# Binding at the exposed tryptophan of glutaredoxin

An exposed tryptophan is the most distinctive feature of this site on glutaredoxin, a small bacterial redox protein. It stands beside the Cys-Pro-Tyr-Cys active-site motif, flanked by small and greasy residues, with charged residues further out. The binder is an antibody Fv, a heavy-chain and a light-chain variable domain. Every structure and every outcome on this page is calculated; nothing has been measured.

Target sequence: MPPVVIYTTAWCPYCIRAKQLLQRKGVDFQEIACDGKPELRAELARKAGSTTVPQIWIGETHVGGCDDLHALERAGKLDALLSA

Starting design: VH: EVQLQQSGAELVRPGASVKLSCTASGFSIKLYVMHWVKQRPEQGLEWIGRILPLNGLTEYDPSFQGKATITADTSSNTAYLELSSLTSEDTAVYYCTRYDHYDDTVDIYWGQGTSVTVSS VL: DIQMTQSPASLSASVGETVTITCRASGNIGNDLAWYQQKQGKSPQLLVYNANKLDDGVPSRFSGSGSGTQYSLKINSLQPEDFGSYYCQHYDEDGRLTFGGGTKLEVK

Here is the predicted structure of the unmutated complex.
């Protein structure tokens, strides 16, 4: 299973929804909390092209945010990405 | 269409409690942070606090700790503000608001306000 | 915590005049600032966000400017419907809302 990383903040409802989907898949993801850490937000701008959260990586693949993660699930593509 | 419909005006006695409601339509409140704001006559806007209904997380401005209790019922799509031990300082209009900030955009929706009058 | 100091507290002006309302933050807020108009008996309505971006449907006679700790709302050529109260508001990185004290704009 490739490493899964999610960038979050505490007051982000979409972050909670994204984690819930990953938890339903049995994923042991790493959460990087961005609260009060502007350097991490700047890092997101460079790596993801957006300062918004959540931002999700599966291995080296940048999935995007909550909507992108759920779109992969609806398309039946999330399980394959998690198994790579 | 996003709307926040607040409960009607309240006339209450000192020492009582009141519970105000804010019912959302056009979106589910569990996907958003809901805020409450106070405006006393001839005074500005004061942030009371917020709730994330999805997990029940709340936060209050220190001046409202012990005065205000914010709750939500996701099944009725309604946020609540309860004010306890009412005094004349609690006479105000109370607003609920959904405040969202994404990238370069801001989406803000305000309820119409609920007037609370505390009189003896 | 960031404090917002808004001035003036009240302002009298005539239709056709240009007015400016200012808001000073106690620290750098990175343009995370909004301006609202509030008519008597109504809820606040967004005019400007991110310091200088005009909300959809807001007349172009409104403009926001500033950076760092100093911000302004300018209203060119006042119209009768522009009288009311104005508030600046900072939104911090945690999503807390901080309001300026307000400016009451009255017809002279």
């Amino acid at each position: 299973m490739p490493p899964v990383v999610i960038y979050t903040t505490a007051w982000c409802p979409y972050c909670i929804r994204a984690k819930q989907l990953l938890q339903r898949k049995g994923v042991d993801f790493q959460e990087i909390a961005c609260d009060g850490k502007p350097e991490l937000r700047a890092e997101l701008a460079r790596k993801a092209g957006s300062t918004t959260v959540p931002q999700i990586w599966i291995g080296e693949t940048h999935v995007g945010g909550c909507d992108d993660l759920h779109a992969l699930e609806r398309a039946g593509k999330l399980d394959a990405l998690l198994s790579a | 269409e996003v709307q926040l419909q607040q409960s009607g005006a309240e006339l209450v006695r000192p020492g009582a409690s009141v519970k105000l409601s804010c019912t959302a339509s056009g979106f589910s409140i569990k996907l958003y942070v809901m805020h409450w704001v106070k405006q006393r006559p001839e005074q500005g806007l004061e942030w009371i606090g917020r709730i994330l209904p999805l997990n029940g997380l709340t936060e209050y401005d220190p001046s409202f700790q012990g005065k205000a209790t914010i709750t939500a019922d996701t099944s009725s799509n309604t946020a609540y503000l309860e004010l306890s031990s009412l005094t004349s300082e609690d006479t105000a209009v109370y607003y609920c608001t959904r405040y969202d900030h994404y990238d370069d955009t801001v989406d803000i929706y305000w309820g119409q306000g609920t007037s609370v009058t505390v009189s003896s | 915590d960031i404090q917002m100091t808004q001035s003036p507290a009240s302002l009298s002006a005539s239709v056709g005049e240009t007015v400016t309302i200012t808001c000073r933050a106690s620290g750098n807020i990175g343009n995370d600032l909004a301006w609202y108009q509030q008519k008597q008996g109504k809820s606040p309505q967004l005019l400007v966000y991110n310091a200088n971006k005009l909300d959809d449907g807001v007349p172009s006679r409104f403009s926001g400017s500033g950076s760092g700790t100093q911000y302004s709302l300018k209203i060119n050529s006042l119209q009768p419907e522009d009288f009311g109260s104005y508030y600046c508001q900072h939104y911090d990185e945690d999503g807390r809302l901080t309001f300026g004290g307000g400016t009451k704009l009255e017809v002279k």

Numbering is sequential along each chain. Binder residues are marked heavy-chain or light-chain; all others belong to the target. H1 to H3 and L1 to L3 are the binding loops.

The tryptophan is Trp11. In the starting design, heavy-chain Val33, Arg50, Leu52, Leu57 and Glu59 all lie against it. Heavy-chain Leu52 also reaches Pro13 and Ile16, and heavy-chain Leu54 and Asn55 cover Ile16. Heavy-chain Leu31 rests on Arg17.

## The Trp11 centre and the H2 loop

**Trial 1** is heavy-chain L52F + D103E. Leu52, in H2, touches Trp11, Pro13 and Ile16; Asp103, in H3, only just reaches Thr52. If the binder undergoes both mutations, its complex with the target is predicted to form more readily, and both are carried forward. Phe52 keeps the old contacts and adds Cys12, while Glu103 comes near Asp68, a like charge. The side chains of heavy-chain Asn55 and Tyr102 gain hydrogen bonds to the backbones of Ala10 and Cys66. A broad aromatic ring probably suits Trp11 better than leucine does.

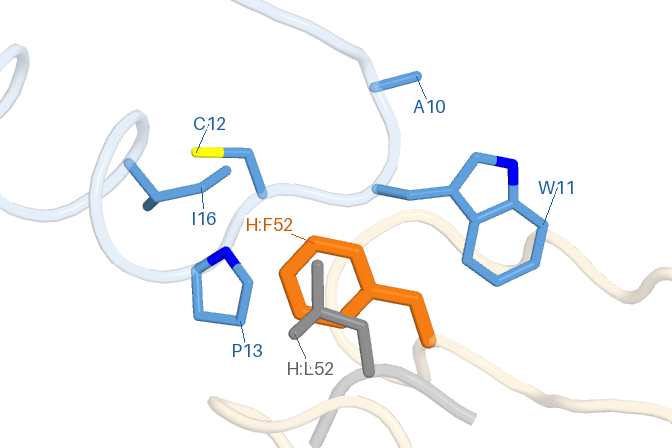
Heavy-chain L52F, with the old side chain in gray, the new one in orange, and target residues Ala10, Trp11, Cys12, Pro13 and Ile16 in blue. Dashes in these pictures mark polar contacts in a single prediction; some don't hold up in repeat predictions, and the text doesn't count them.

Trial 2 is heavy-chain Y32R + F52V with light-chain E93D. Tyr32, in H1, hydrogen-bonds to Arg17, and Phe52 covers Trp11, Cys12, Pro13 and Ile16. Light-chain Glu93, in L3, pairs its charge with Arg41. Relative to the best design so far, the three mutations are predicted to weaken the association greatly, and none is kept. No reliable pose emerges, so new contacts cannot be read. One likely factor is that Arg32 brings a positive charge towards Arg17.

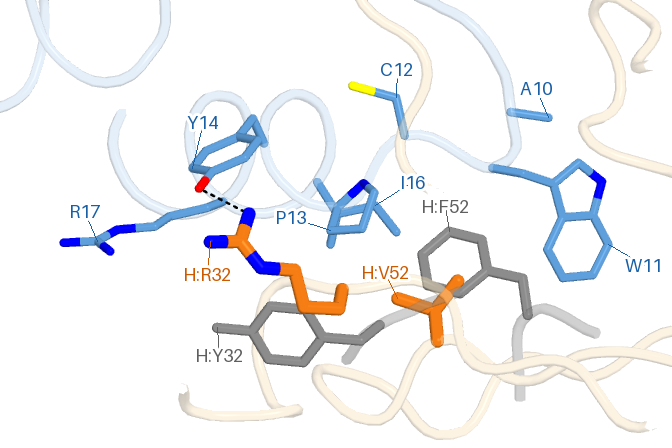
Heavy-chain F52V and Y32R, with target residues Ala10, Trp11, Cys12, Pro13, Tyr14, Ile16 and Arg17.

Trial 3 is heavy-chain R50I + L57R + Y102K. Arg50 lies on Trp11, and Leu57 on Ala10 and Trp11. Tyr102 packs against Tyr14, Cys66 and Asp67, and its side chain hydrogen-bonds to the backbones of the last two. With these mutations, the complex appears far less stable in the model than the best design so far, and they are dropped. The binding pose is too uncertain to interpret. Exchanging greasy Leu57 for a charged arginine beside Ala10 and Trp11 may contribute.

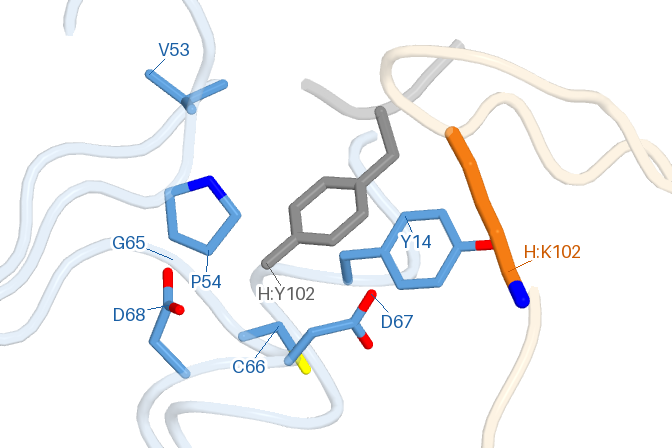
Heavy-chain Y102K, with target residues Tyr14, Val53, Pro54, Gly65, Cys66, Asp67 and Asp68.

## From Trp11 out to Arg41

Trial 4 is heavy-chain R50W with light-chain D94Q. Arg50 rests on Trp11, and light-chain Asp94, in L3, forms a salt bridge with Arg41. If the binder undergoes this pair, its complex is predicted to form far less readily; the best design so far stands. The model cannot settle on a pose. Both mutations remove a charge, and the loss of the Arg41 salt bridge is a plausible part of the cost.

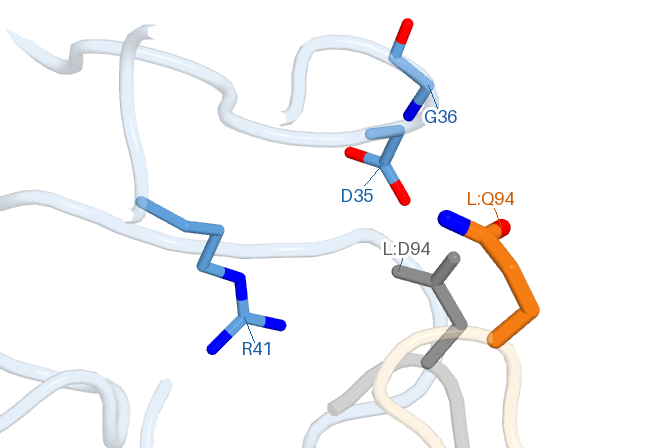
Light-chain D94Q laid onto the earlier design's pose, with target residues Asp35, Gly36 and Arg41.

Trial 5 is heavy-chain L31I + N55D + L57F. Leu31 only grazes Pro13 and Arg17, the Asn55 side chain hydrogen-bonds to the backbone of Ala10, and Leu57 packs on Ala10 and Trp11. Relative to the best design so far, the trio is predicted to weaken the association greatly, and it is not kept. Without a trustworthy pose, its contacts stay unknown. The bulkier ring at position 57 may be harder to fit, though the trial does not isolate it.

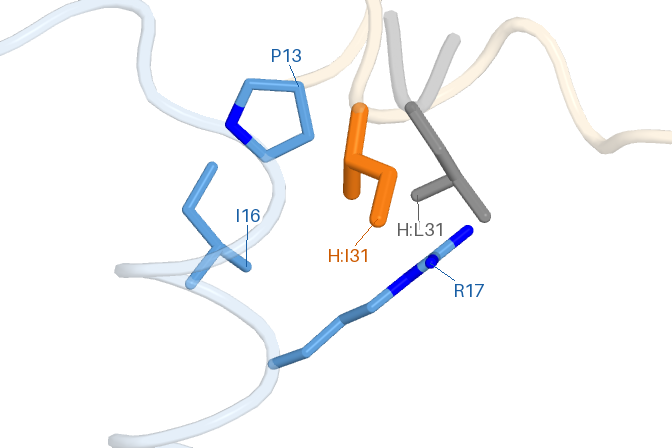
Heavy-chain L31I, with target residues Pro13, Ile16 and Arg17.

Trial 6 is heavy-chain R50Y + D107S. Arg50 packs on Trp11; Asp107, in H3, has no steady contact with the target. Carrying both, the complex appears far less stable in the model than the best design so far, which remains unchanged. Again the pose is unresolved. Since Asp107 touches nothing steadily, the loss of Arg50's positive charge beside Trp11 is the likelier cause.

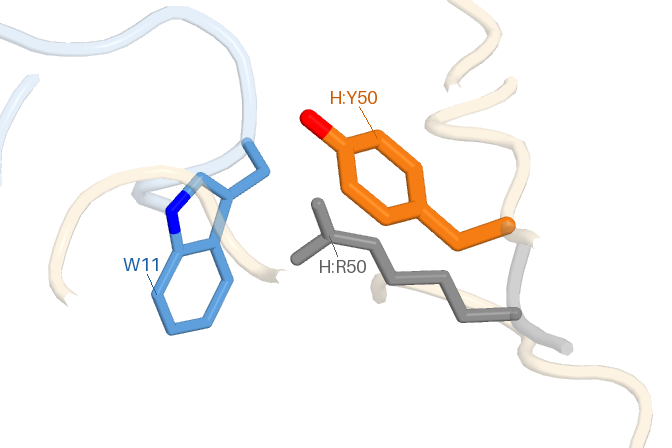
Heavy-chain R50Y, with target residue Trp11.

Trial 7 is heavy-chain L54I + N55A with light-chain E93I. Leu54 packs on Ile16, and the Asn55 side chain hydrogen-bonds to the backbone of Ala10. Light-chain Glu93 packs on Arg41, forms a salt bridge with it, and hydrogen-bonds to it through its own backbone. If the binder undergoes all three, its complex is predicted to form more readily, and they are carried forward. Ile54 still covers Ile16, Ala55 has no steady contact, and light-chain Ile93 keeps only its packing on Arg41. Glu103 now also sits near the like charge of Asp67. The contacts, mostly losses, do not explain the gain.

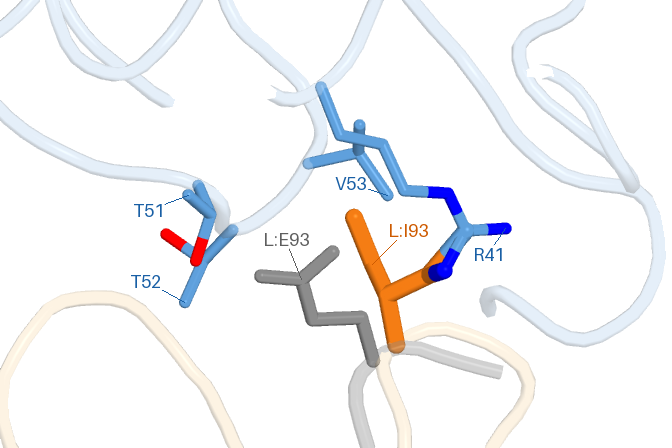
Light-chain E93I, with target residues Arg41, Thr51, Thr52 and Val53.

## The H3 side and the H2 rim

Trial 8 is heavy-chain E59Q + Y102N. Glu59 packs on Trp11, and Tyr102 on Tyr14 and Asp67. Relative to the best design so far, the pair is predicted to leave the association about the same, and it is not adopted. Gln59 still packs on Trp11, while Asn102 keeps Tyr14 but loses Asp67. Heavy-chain Glu103 also moves away from Asp67, and this easing of like charges may offset the lost packing.

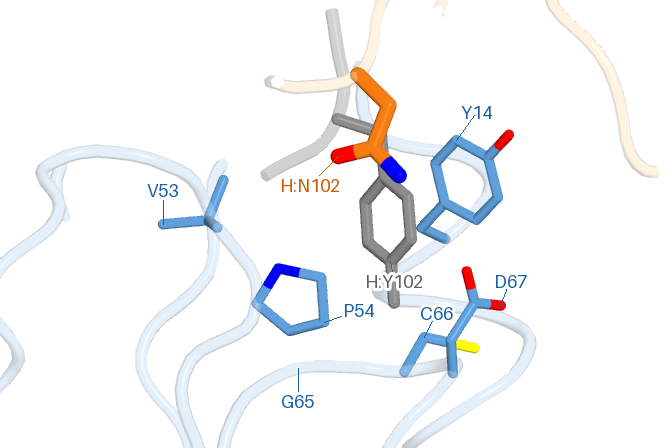
Heavy-chain Y102N, with target residues Tyr14, Val53, Pro54, Gly65, Cys66 and Asp67.

Trial 9 is heavy-chain A55L + L57F. Ala55 has no steady contact, and Leu57 packs on Ala10 and Trp11. Carrying both, the complex appears less stable in the model than the best design so far, so neither is kept. Leu55 gains packing on Ile16, and Phe57 touches the same two residues as leucine did. The contacts alone do not account for the loss; added bulk along H2 is one possibility.

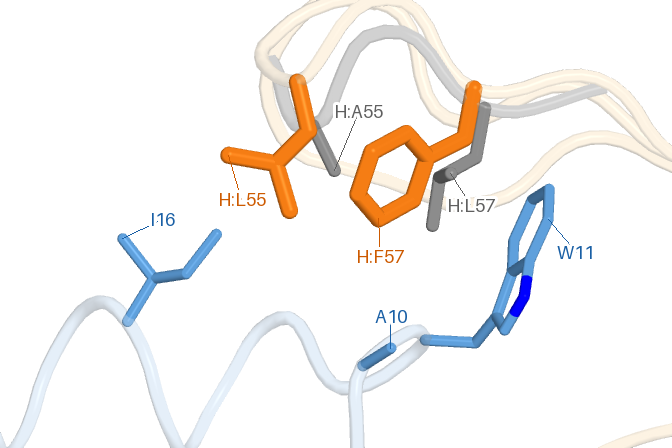
Heavy-chain L57F and A55L, with target residues Ala10, Trp11 and Ile16.

Trial 10 is heavy-chain F52V with light-chain I93D. Phe52 covers Trp11, Cys12, Pro13 and Ile16, and light-chain Ile93 packs on Arg41. If the binder undergoes both, its complex is predicted to form far less readily, and the best design so far stays. No dependable pose is found. Valine offers much less surface than phenylalanine to Trp11, which is a likely part of the problem.

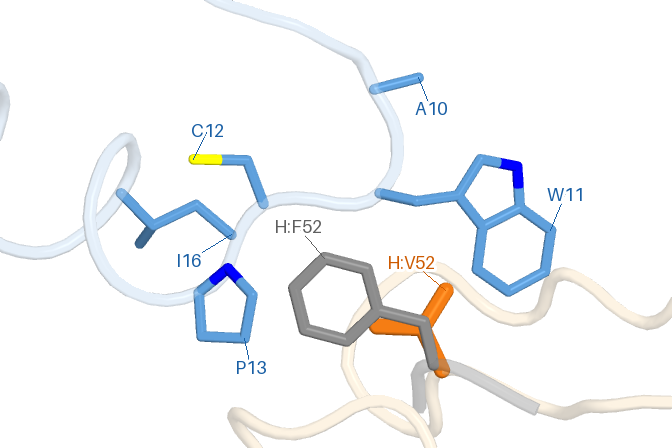
Heavy-chain F52V laid onto the earlier design's pose, with target residues Ala10, Trp11, Cys12, Pro13 and Ile16.

## The outer loops

Trial 11 is heavy-chain L31D + H101D. Leu31 only grazes Pro13, and His101, in H3, only grazes Thr52. Relative to the best design so far, the pair is predicted to strengthen the association, and both mutations are carried forward. Asp31 still just reaches Pro13, and Asp101 has no steady contact. Nothing in these contacts explains the improvement.

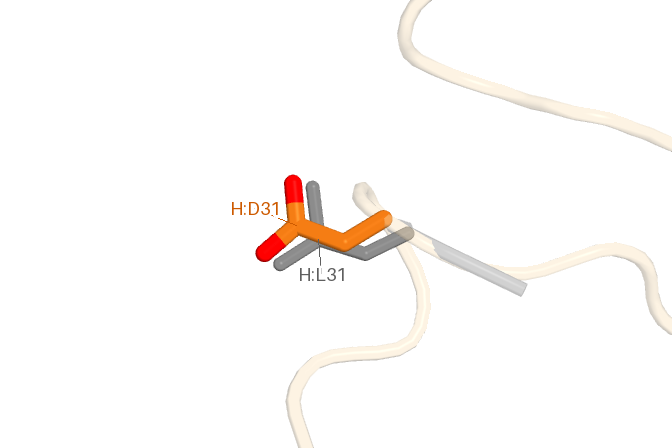
Heavy-chain L31D, with no target residue close enough to be drawn.

Trial 12 is light-chain D55A + Y91D. Neither Asp55, in L2, nor Tyr91, in L3, has a steady contact with the target. Carrying both, the complex appears about as stable in the model as the best design so far, and they are not adopted. The new residues make no steady contact either, which fits the small effect.

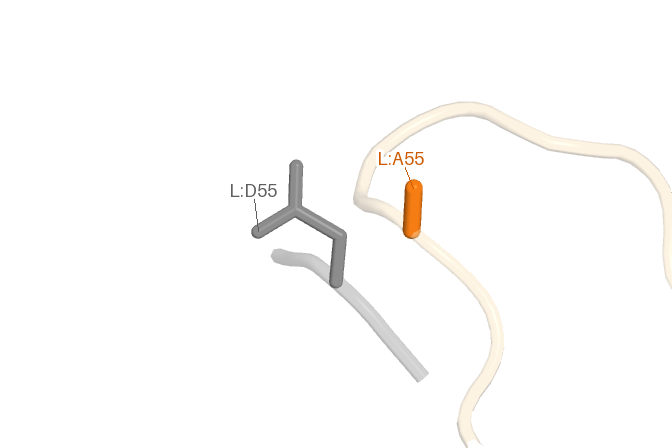
Light-chain D55A, with no target residue close enough to be drawn.

## Around Trp11 again

Trial 13 is heavy-chain V33Y + F52L + I54P. Val33, in H1, packs on Trp11 and Pro13; Phe52 spans Trp11, Cys12, Pro13 and Ile16; Ile54 covers Ile16. If the binder undergoes all three, its complex is predicted to form far less readily, and none is kept. The pose cannot be trusted. Tyrosine is much larger than valine and may crowd position 33.

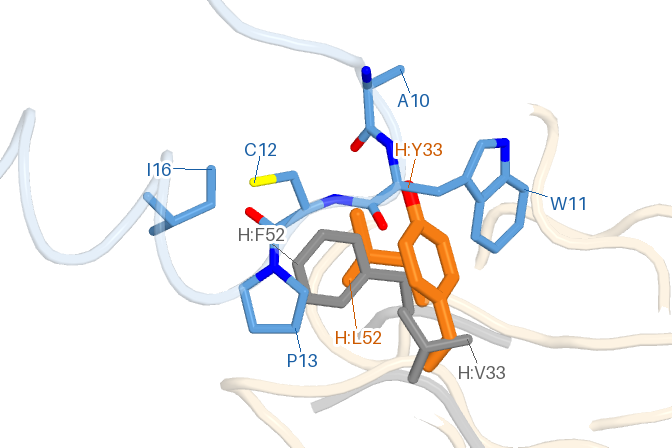
Heavy-chain F52L and V33Y laid onto the earlier design's pose, with target residues Ala10, Trp11, Cys12, Pro13 and Ile16.

Trial 14 is heavy-chain Y32R + V33A. Tyr32 lightly touches Pro13 and Arg17, and Val33 packs on Trp11 and Pro13. Relative to the best design so far, the pair is predicted to weaken the association greatly, and it is dropped. The pose is again unclear. Arginine near Arg17 invites charge repulsion, and alanine offers Trp11 less surface; the trial cannot separate the two.

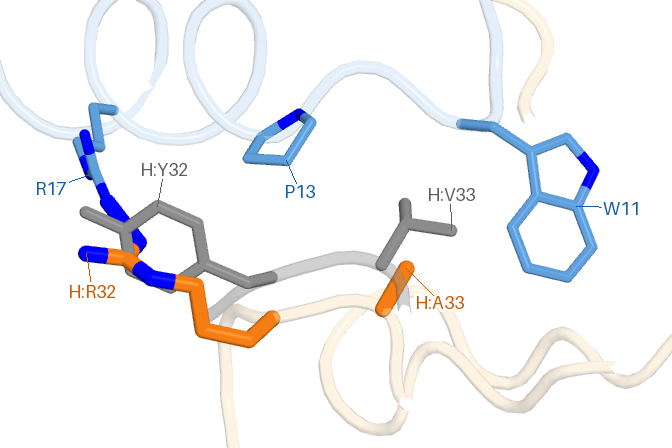
Heavy-chain Y32R and V33A, with target residues Trp11, Pro13 and Arg17.

Trial 15 is heavy-chain L57F with light-chain D94N. Leu57 packs on Ala10 and Trp11, and light-chain Asp94 now sits near the like charge of Asp35. Carrying both, the complex appears less stable in the model than the best design so far, which stays as it is. Phe57 keeps the same contacts, light-chain Asn94 just reaches Trp11, and Tyr102 gains packing on Asp67. These contacts do not explain the loss.

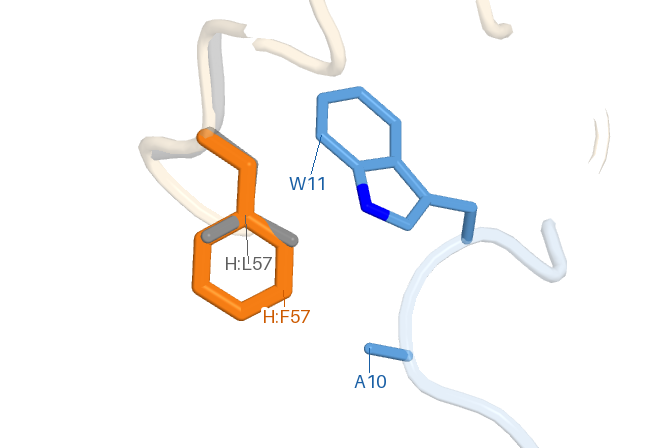
Heavy-chain L57F, with target residues Ala10 and Trp11.

## The overall best design

The best design is the one from trial 11. It carries heavy-chain L31D + L52F + L54I + N55A + H101D + D103E and light-chain E93I. It is predicted to bind far better than the starting design, with moderate confidence in its interface.

Final design: VH: EVQLQQSGAELVRPGASVKLSCTASGFSIKDYVMHWVKQRPEQGLEWIGRIFPIAGLTEYDPSFQGKATITADTSSNTAYLELSSLTSEDTAVYYCTRYDDYEDTVDIYWGQGTSVTVSS VL: DIQMTQSPASLSASVGETVTITCRASGNIGNDLAWYQQKQGKSPQLLVYNANKLDDGVPSRFSGSGSGTQYSLKINSLQPEDFGSYYCQHYDIDGRLTFGGGTKLEVK

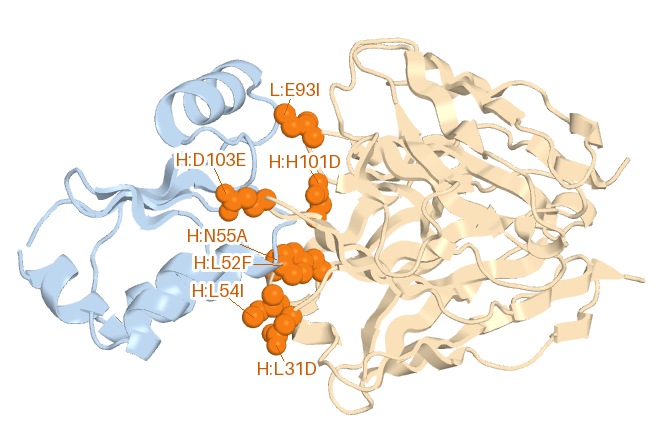
The whole final complex, with the target in pale blue, the binder in pale orange, and the side chains that differ from the start as orange spheres.

## What this target wants from a binder

The predictions favor a heavy chain built around Trp11. Position 52 appears to want a broad aromatic: phenylalanine arrives in an improved pair, while valine and leucine appear only in combinations that fare far worse. Position 50 favors arginine, since isoleucine, tryptophan and tyrosine all come with large losses. Position 57 favors leucine; phenylalanine is present in three weaker designs, and arginine in another. Valine suits position 33, where both a larger and a smaller residue accompany failures. Most of these mutations were tried in company, so each lesson is a tendency, not proof.

Around this centre, leucine or isoleucine at position 54 covers Ile16, and proline there is a risk. Arginine at position 32, near Arg17, is best avoided. At position 102, tyrosine and asparagine both seem workable, but lysine appears only in a failure. Glutamate and glutamine both seem to serve at position 59.

At the Arg41 edge, light-chain position 93 seems to do well with isoleucine, while aspartate features in two large losses. Keeping light-chain Asp94 looks prudent, though its role is never isolated. Alanine at heavy-chain position 55 and aspartate at positions 31 and 101 belong to improved combinations, for reasons the contacts do not show.